The target was an EVE domain-containing protein from Gammaproteobacteria. Its site consisted mostly of loops, with some helix and strand, and combined a methionine-rich hydrophobic patch with several lysines and a largely polar stretch.

Target sequence: MNYWIFQCKKEKYDISSSEVLFSGMTGWWKANQYRSDMSVGDVVFFWLAGDAHYRGIYGRGEITSKPYQWQSESKKGYSVDVICSRRLDQPILATDVKSVRDLANIQILNMPMGSNFLLSKSEGLILEELFANRVKEQDHER

Starting design, a helical minibinder of 83 residues: MTIEEAIEKIKAVARKYAGKSEFAKEILELFEKGKFDEDELDDVFDDADDGDRQIIAELAAVFAEAAQESGITADMLYAAASQ

Modelled complex:
């Protein structure tokens, strides 16, 4: 089981909106880079690129399909299907991720080109814990 | 380090692999030509495959060094290289 960050841009797919990314939402994402490592059940953290005020993780989900080929007009590529298992009320900002020593050097923080970022097992487990703690904090505020 | 030094390190990594990787060749061409937008660079990274993992790791190390030692962001590198 692998851990991923899937990145999108606000002008193309604004996951800061709870109408776009919500618990139970299904959709597809680009799977061009590293697609041979993608398996059903892999964990995905949904990342919004851009300004430091909103850049970060807005949800967690899972890969629900093997990579499949797509084509539109004169371009083709690969995609996977995902499901969002939990959306955050408040995002985990990139600055919050960077403040955790063992996450401070993950690729997306300093080299954010591309749509798919494979995490190490230890990075994935640490981020999973950070996410779970944020969920607990938000649930307690209810 | 300076922004120019970081750009030259990026080119050096790309040049090392340009003879055997289309990804590296395209990265080198973009940074040497200098007139590209963020979407062009993203497209090049999205076309990389398993054979390019080492190259991406070496590039990531350069970007991390620039950020940690000098506060140079990827956006600053894009702006400087794409003039």
């Amino acid at each position: 089981m692998n851990y991923w960050i899937f990145q999108c841009k606000k002008e193309k797919y604004d996951i800061s909106s709870s109408e776009v990314l919500f618990s139970g939402m299904t959709g597809w994402w680009k799977a061009n880079q590293y697609r041979s490592d993608m398996s059903v059940g892999d964990v995905v953290f949904f990342w919004l690129a851009g300004d430091a005020h909103y850049r970060g993780i807005y949800g967690r989900g899972e890969i629900t399909s093997k990579p499949y080929q797509w084509q539109s007009e004169s371009k083709k590529g690969y995609s996977v299907d995902v499901i969002c298992s939990r959306r955050l009320d408040q995002p985990i900002l990139a600055t919050d991720v960077k403040s955790v020593r063992d996450l401070a050097n993950i690729q997306i923080l300093n080299m954010p080109m591309g749509s798919n970022f494979l995490l190490s097992k230890s990075e994935g487990l640490i981020l999973e814990e950070l996410f779970a703690n944020r969920v607990k904090e938000q649930d307690h505020e209810r | 380090m300076t922004i120019e030094e970081a750009i030259e390190k990026i080119k050096a990594v790309a040049r090392k692999y340009a003879g055997k990787s289309e990804f590296a060749k395209e990265i080198l061409e973009l940074f040497e030509k200098g007139k590209f937008d963020e979407d062009e660079l993203d497209d090049v990274f999205d076309d990389a495959d398993d054979g390019d993992r080492q190259i991406i790791a070496e590039l990531a190390a350069v970007f991390a060094e620039a950020a940690q030692e000098s506060g140079i962001t990827a956006d600053m590198l894009y702006a400087a290289a794409s003039q």

All structures and effects on binding were computed, and none was tested by experiment.

In the starting model, the binder's L41 and F45 in helix 3, L59, A60 and F63 in helix 4, and A74 and Y78 in helix 5 covered the target's M111, P112 and M113. Aspartates on helix 3 paired with target lysines, while the binder's D50 and R53 faced the target's stretch from Q33 to D37.

The first mutant, I56V in helix 4, was predicted to be tolerated. Isoleucine only grazed the target's Q33, Y34, Q107 and M111, and the smaller valine did the same. The starting design remained the current lead.

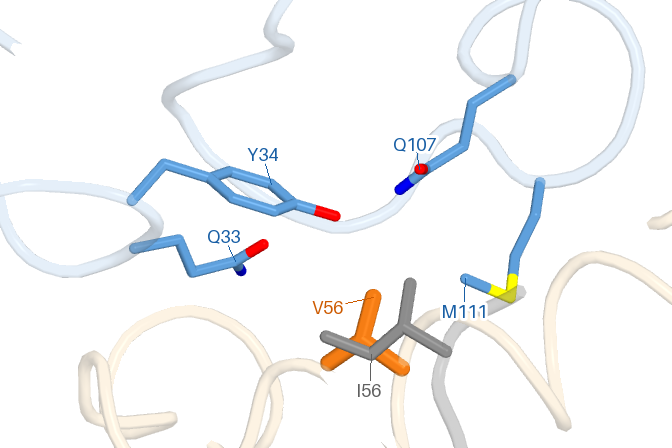
I56V is shown with the old side chain in gray, the new one in orange, and target Q33, Y34, Q107 and M111 in blue. Throughout, dashed lines are the polar contacts of just the one model drawn; some don't hold up in repeat predictions, and the text doesn't count them.

F45L, in helix 3, gave a poorer predicted binder and was dropped. Phenylalanine had rested on both M111 and M113 of the target, with its backbone hydrogen-bonded to Q33. Leucine kept only the M113 contact, which suggested that the broad ring was needed to span the two methionines.

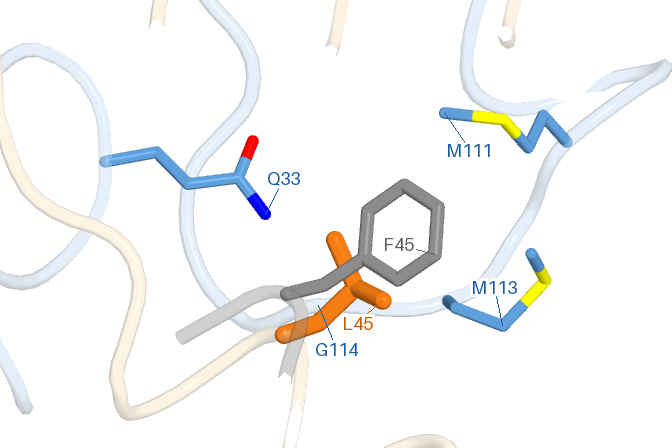
F45L is shown with target Q33, M111, M113 and G114.

D50P, at the start of helix 4, left the score essentially level and was not kept. Aspartate had hydrogen-bonded to the target's S36 but also sat near the like-charged D37, whereas proline merely brushed Q33 and R35. The lost bond and the relieved repulsion may have cancelled.

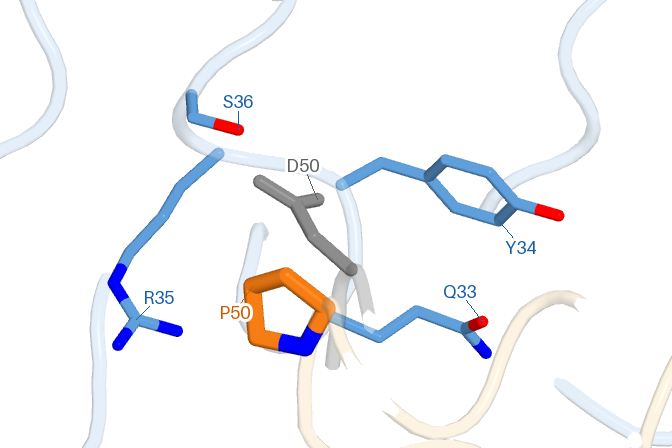
D50P is shown beside target Q33, Y34, R35 and S36.

Y78N, in helix 5, was superior by the score and became the current lead. Tyrosine had lain against the target's M113, which asparagine scarcely reached, and the binder's A67 also lost its packing against target N110. These losses did not explain the improvement.

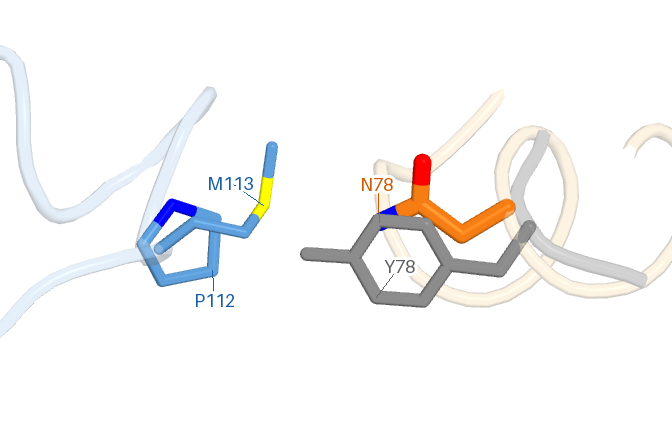
Y78N is shown near target P112 and M113.

A74D, made on this new background, was predicted to be severely damaging and was discarded. The helix 5 alanine had nestled against the target's P112, but aspartate found no stable partner, and the hydrogen bond from binder Q68 to target N105 disappeared. A methyl group suits the nonpolar face of a proline, where a carboxylate would probably have to shed water with nothing to compensate.

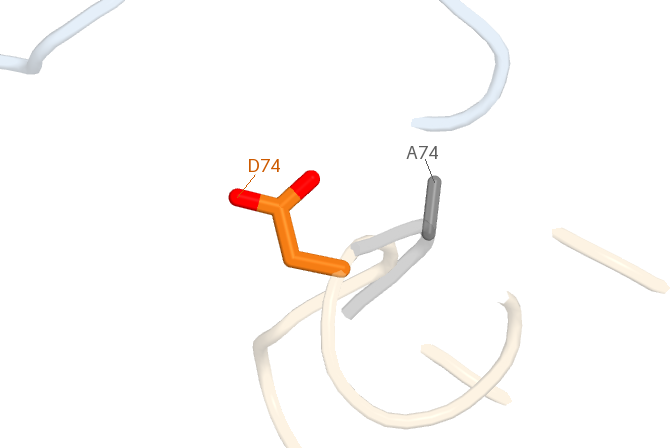
A74D is shown with the old binder laid onto the new pose.

A48T, in the loop between helices 3 and 4, was neutral by the score and left the current lead in place. Alanine skimmed the target's N32 and Q33, and threonine added only a glancing contact with R35. Nearby, the binder's D50 lost a hydrogen bond to the backbone of target Y34, at no evident net cost.

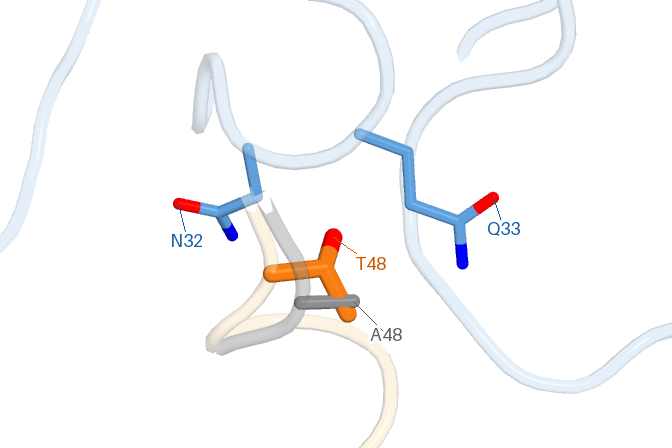
A48T is shown next to target N32 and Q33.

D50E gave a better predicted binder and joined Y78N in the current lead. Just before this swap, aspartate lay against the target's Y34 and hydrogen-bonded to its backbone and to S36. Glutamate instead ran along Q33, R35 and S36, keeping a bond to S36 and engaging the backbones of R35 and S36. The binder's D49 also gained a salt bridge to target R35, while its R53 and D42 settled against target Q33 and K9, respectively. The extra methylene plausibly let the carboxylate fit this stretch better, an option that proline lacked.

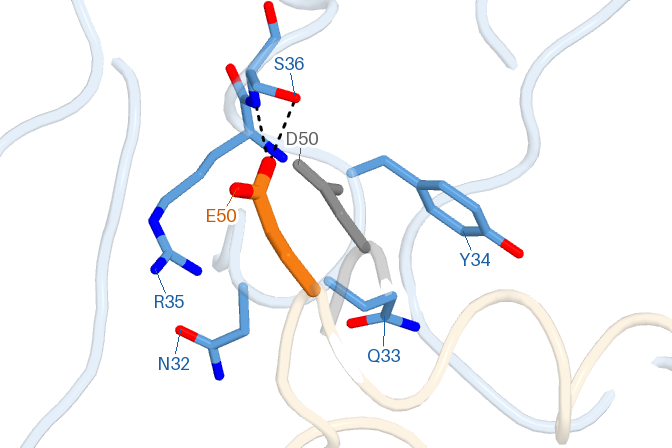
D50E is shown with target N32, Q33, Y34, R35 and S36.

E38T, in helix 3, made no appreciable difference to the score and was not adopted. Both side chains made only marginal contact with the target's K9, so the acid was probably contributing little. The binder's E50 lost its bond to the backbone of target R35 without apparent penalty.

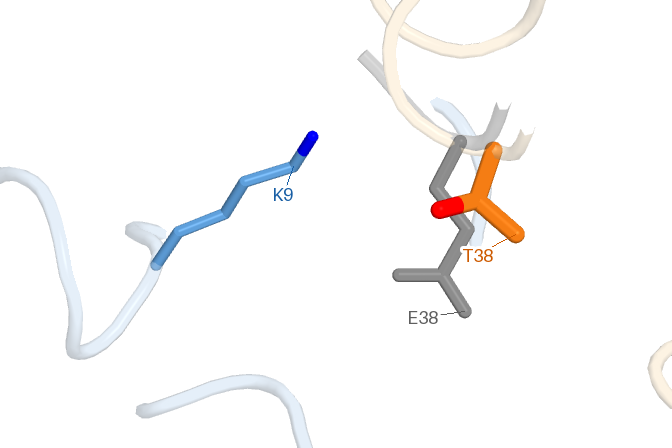
E38T is shown beside target K9.

E38D was predicted to be tolerated, leaving the current lead unchanged. The shorter acid stayed at the fringe of target K9, while the same E50 bond lapsed, as did packing between binder I56 and target Q33. Neither charge nor length seemed to matter much at position 38.

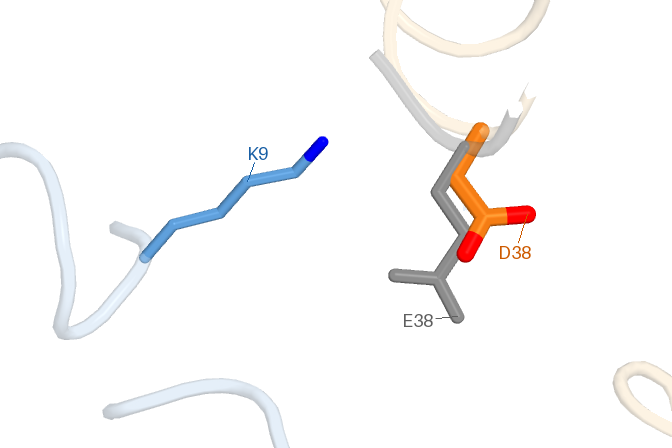
E38D is shown beside target K9.

A48E was inferior by the score and was rejected. Glutamate gave up alanine's light contacts with target N32 and Q33 and formed no lasting replacement. In helix 3, D42 and D46 lost their packing against target K9 and K30, although E38 gained a salt bridge to K9. Since threonine had been accepted here, the greater length or an added charge in an already acidic segment may have been responsible.

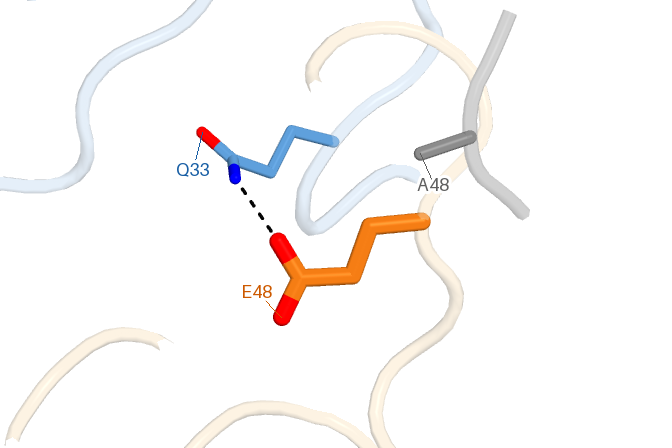
A48E is shown near target Q33.

A60I, in helix 4, was on a par with the current lead by the score and was not retained. Alanine already fitted against the target's Q107 and M111, and isoleucine met the same partners. There was apparently room for more bulk but little reward for it.

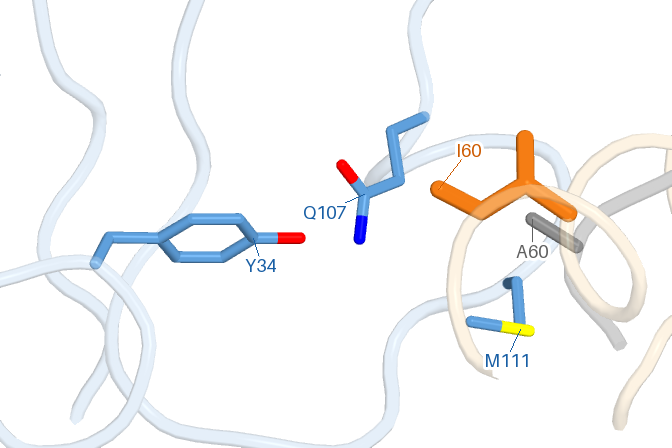
A60I is shown with target Y34, Q107 and M111.

A64E, one turn further along, was predicted to be neutral and was passed over. Alanine lightly touched target N110, and glutamate made similarly faint contact with N105 and N110, as might be expected at the rim of an interface.

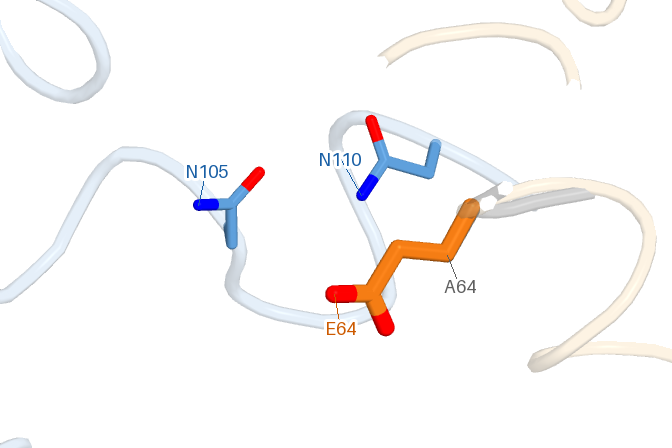
A64E is shown next to target N105 and N110.

R53H, in helix 4, was predicted to be damaging, so arginine stayed. It had stretched across the target's Q33 and Y34 and formed a salt bridge with D37. Histidine, shorter and mostly uncharged, held on to Y34 alone. Helix 3 also lost contacts, including the salt bridge from binder D47 to target K75.

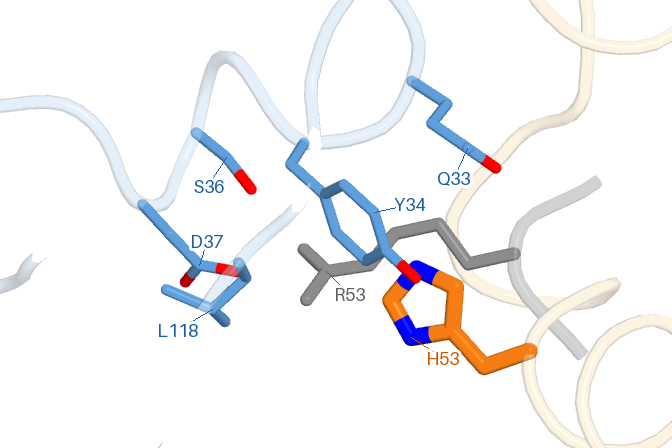
R53H is shown with target Q33, Y34, S36, D37 and L118.

R53E made a poorer predicted binder than the current lead and was set aside. Glutamate also retained only the contact with target Y34, and its charge could not pair with D37. Both replacements thus preserved packing on the tyrosine, suggesting that arginine's advantage lay in its reach and positive charge.

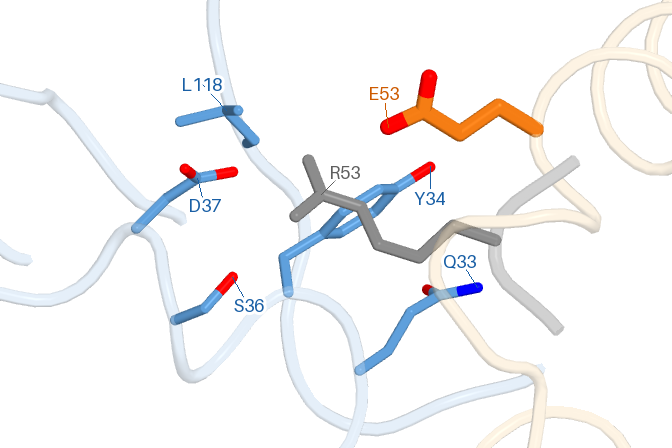
R53E is shown with target Q33, Y34, S36, D37 and L118.

D42Y, in helix 3, scored about the same as the current lead and was not carried forward. Aspartate's salt bridge to target K9 was lost, but tyrosine lay against Q7, K9 and G114 and hydrogen-bonded to the backbones of Q7 and G114. This looked like an even trade between two quite different chemistries.

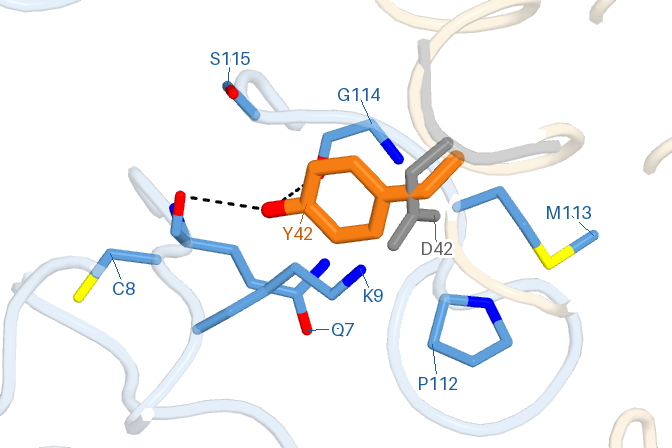
D42Y is shown among target residues including Q7, K9, M113 and G114.

L59F, in helix 4, was predicted to be tolerated but did not displace the current lead. Leucine and phenylalanine both leaned on target M111, whose flexible side chain could presumably accommodate either hydrophobic shape.

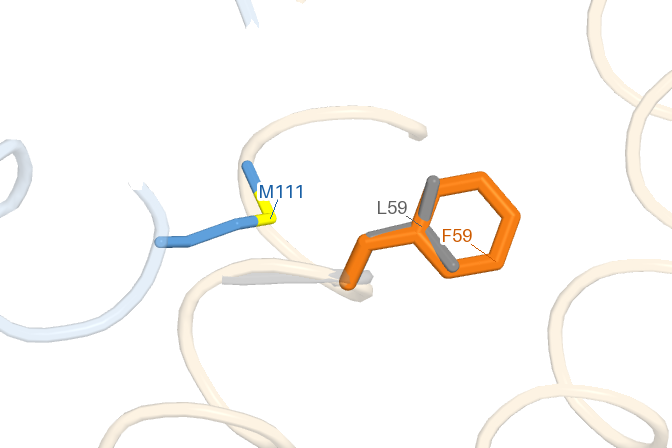
L59F is shown against target M111.

The best design overall carried Y78N and D50E. It was a far better predicted binder than the starting design, and its interface was modelled with confidence.

Final sequence: MTIEEAIEKIKAVARKYAGKSEFAKEILELFEKGKFDEDELDDVFDDADEGDRQIIAELAAVFAEAAQESGITADMLNAAASQ

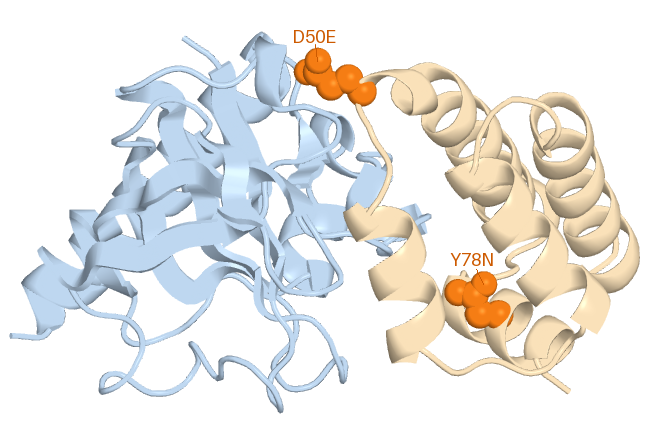
The final complex is shown with the target in pale blue, the binder in pale orange, and the side chains from D50E and Y78N as orange spheres.

Taken together, the predictions favored a nonpolar surface over the target's M111, P112 and M113. On the binder, that meant phenylalanine rather than leucine at 45 and a small, uncharged alanine at 74, with latitude for larger hydrophobic residues at 59 and 60. Asparagine was preferred to tyrosine at 78, for reasons the contacts left unclear. The binder's L41 and F63 also covered this patch, and its D39, D46 and D47 paired with target lysines, though none of these was varied.

Along the target's Q33 to D37, the predictions favored a glutamate at binder position 50, long enough to engage the backbone around S36, and an arginine at 53 to pair with D37. Binder positions 38, 42, 56 and 64 accepted the alternatives tried without benefit. The swaps to avoid, by these models, were leucine at 45, glutamate at 48, histidine or glutamate at 53 and, above all, aspartate at 74, opposite the target's proline.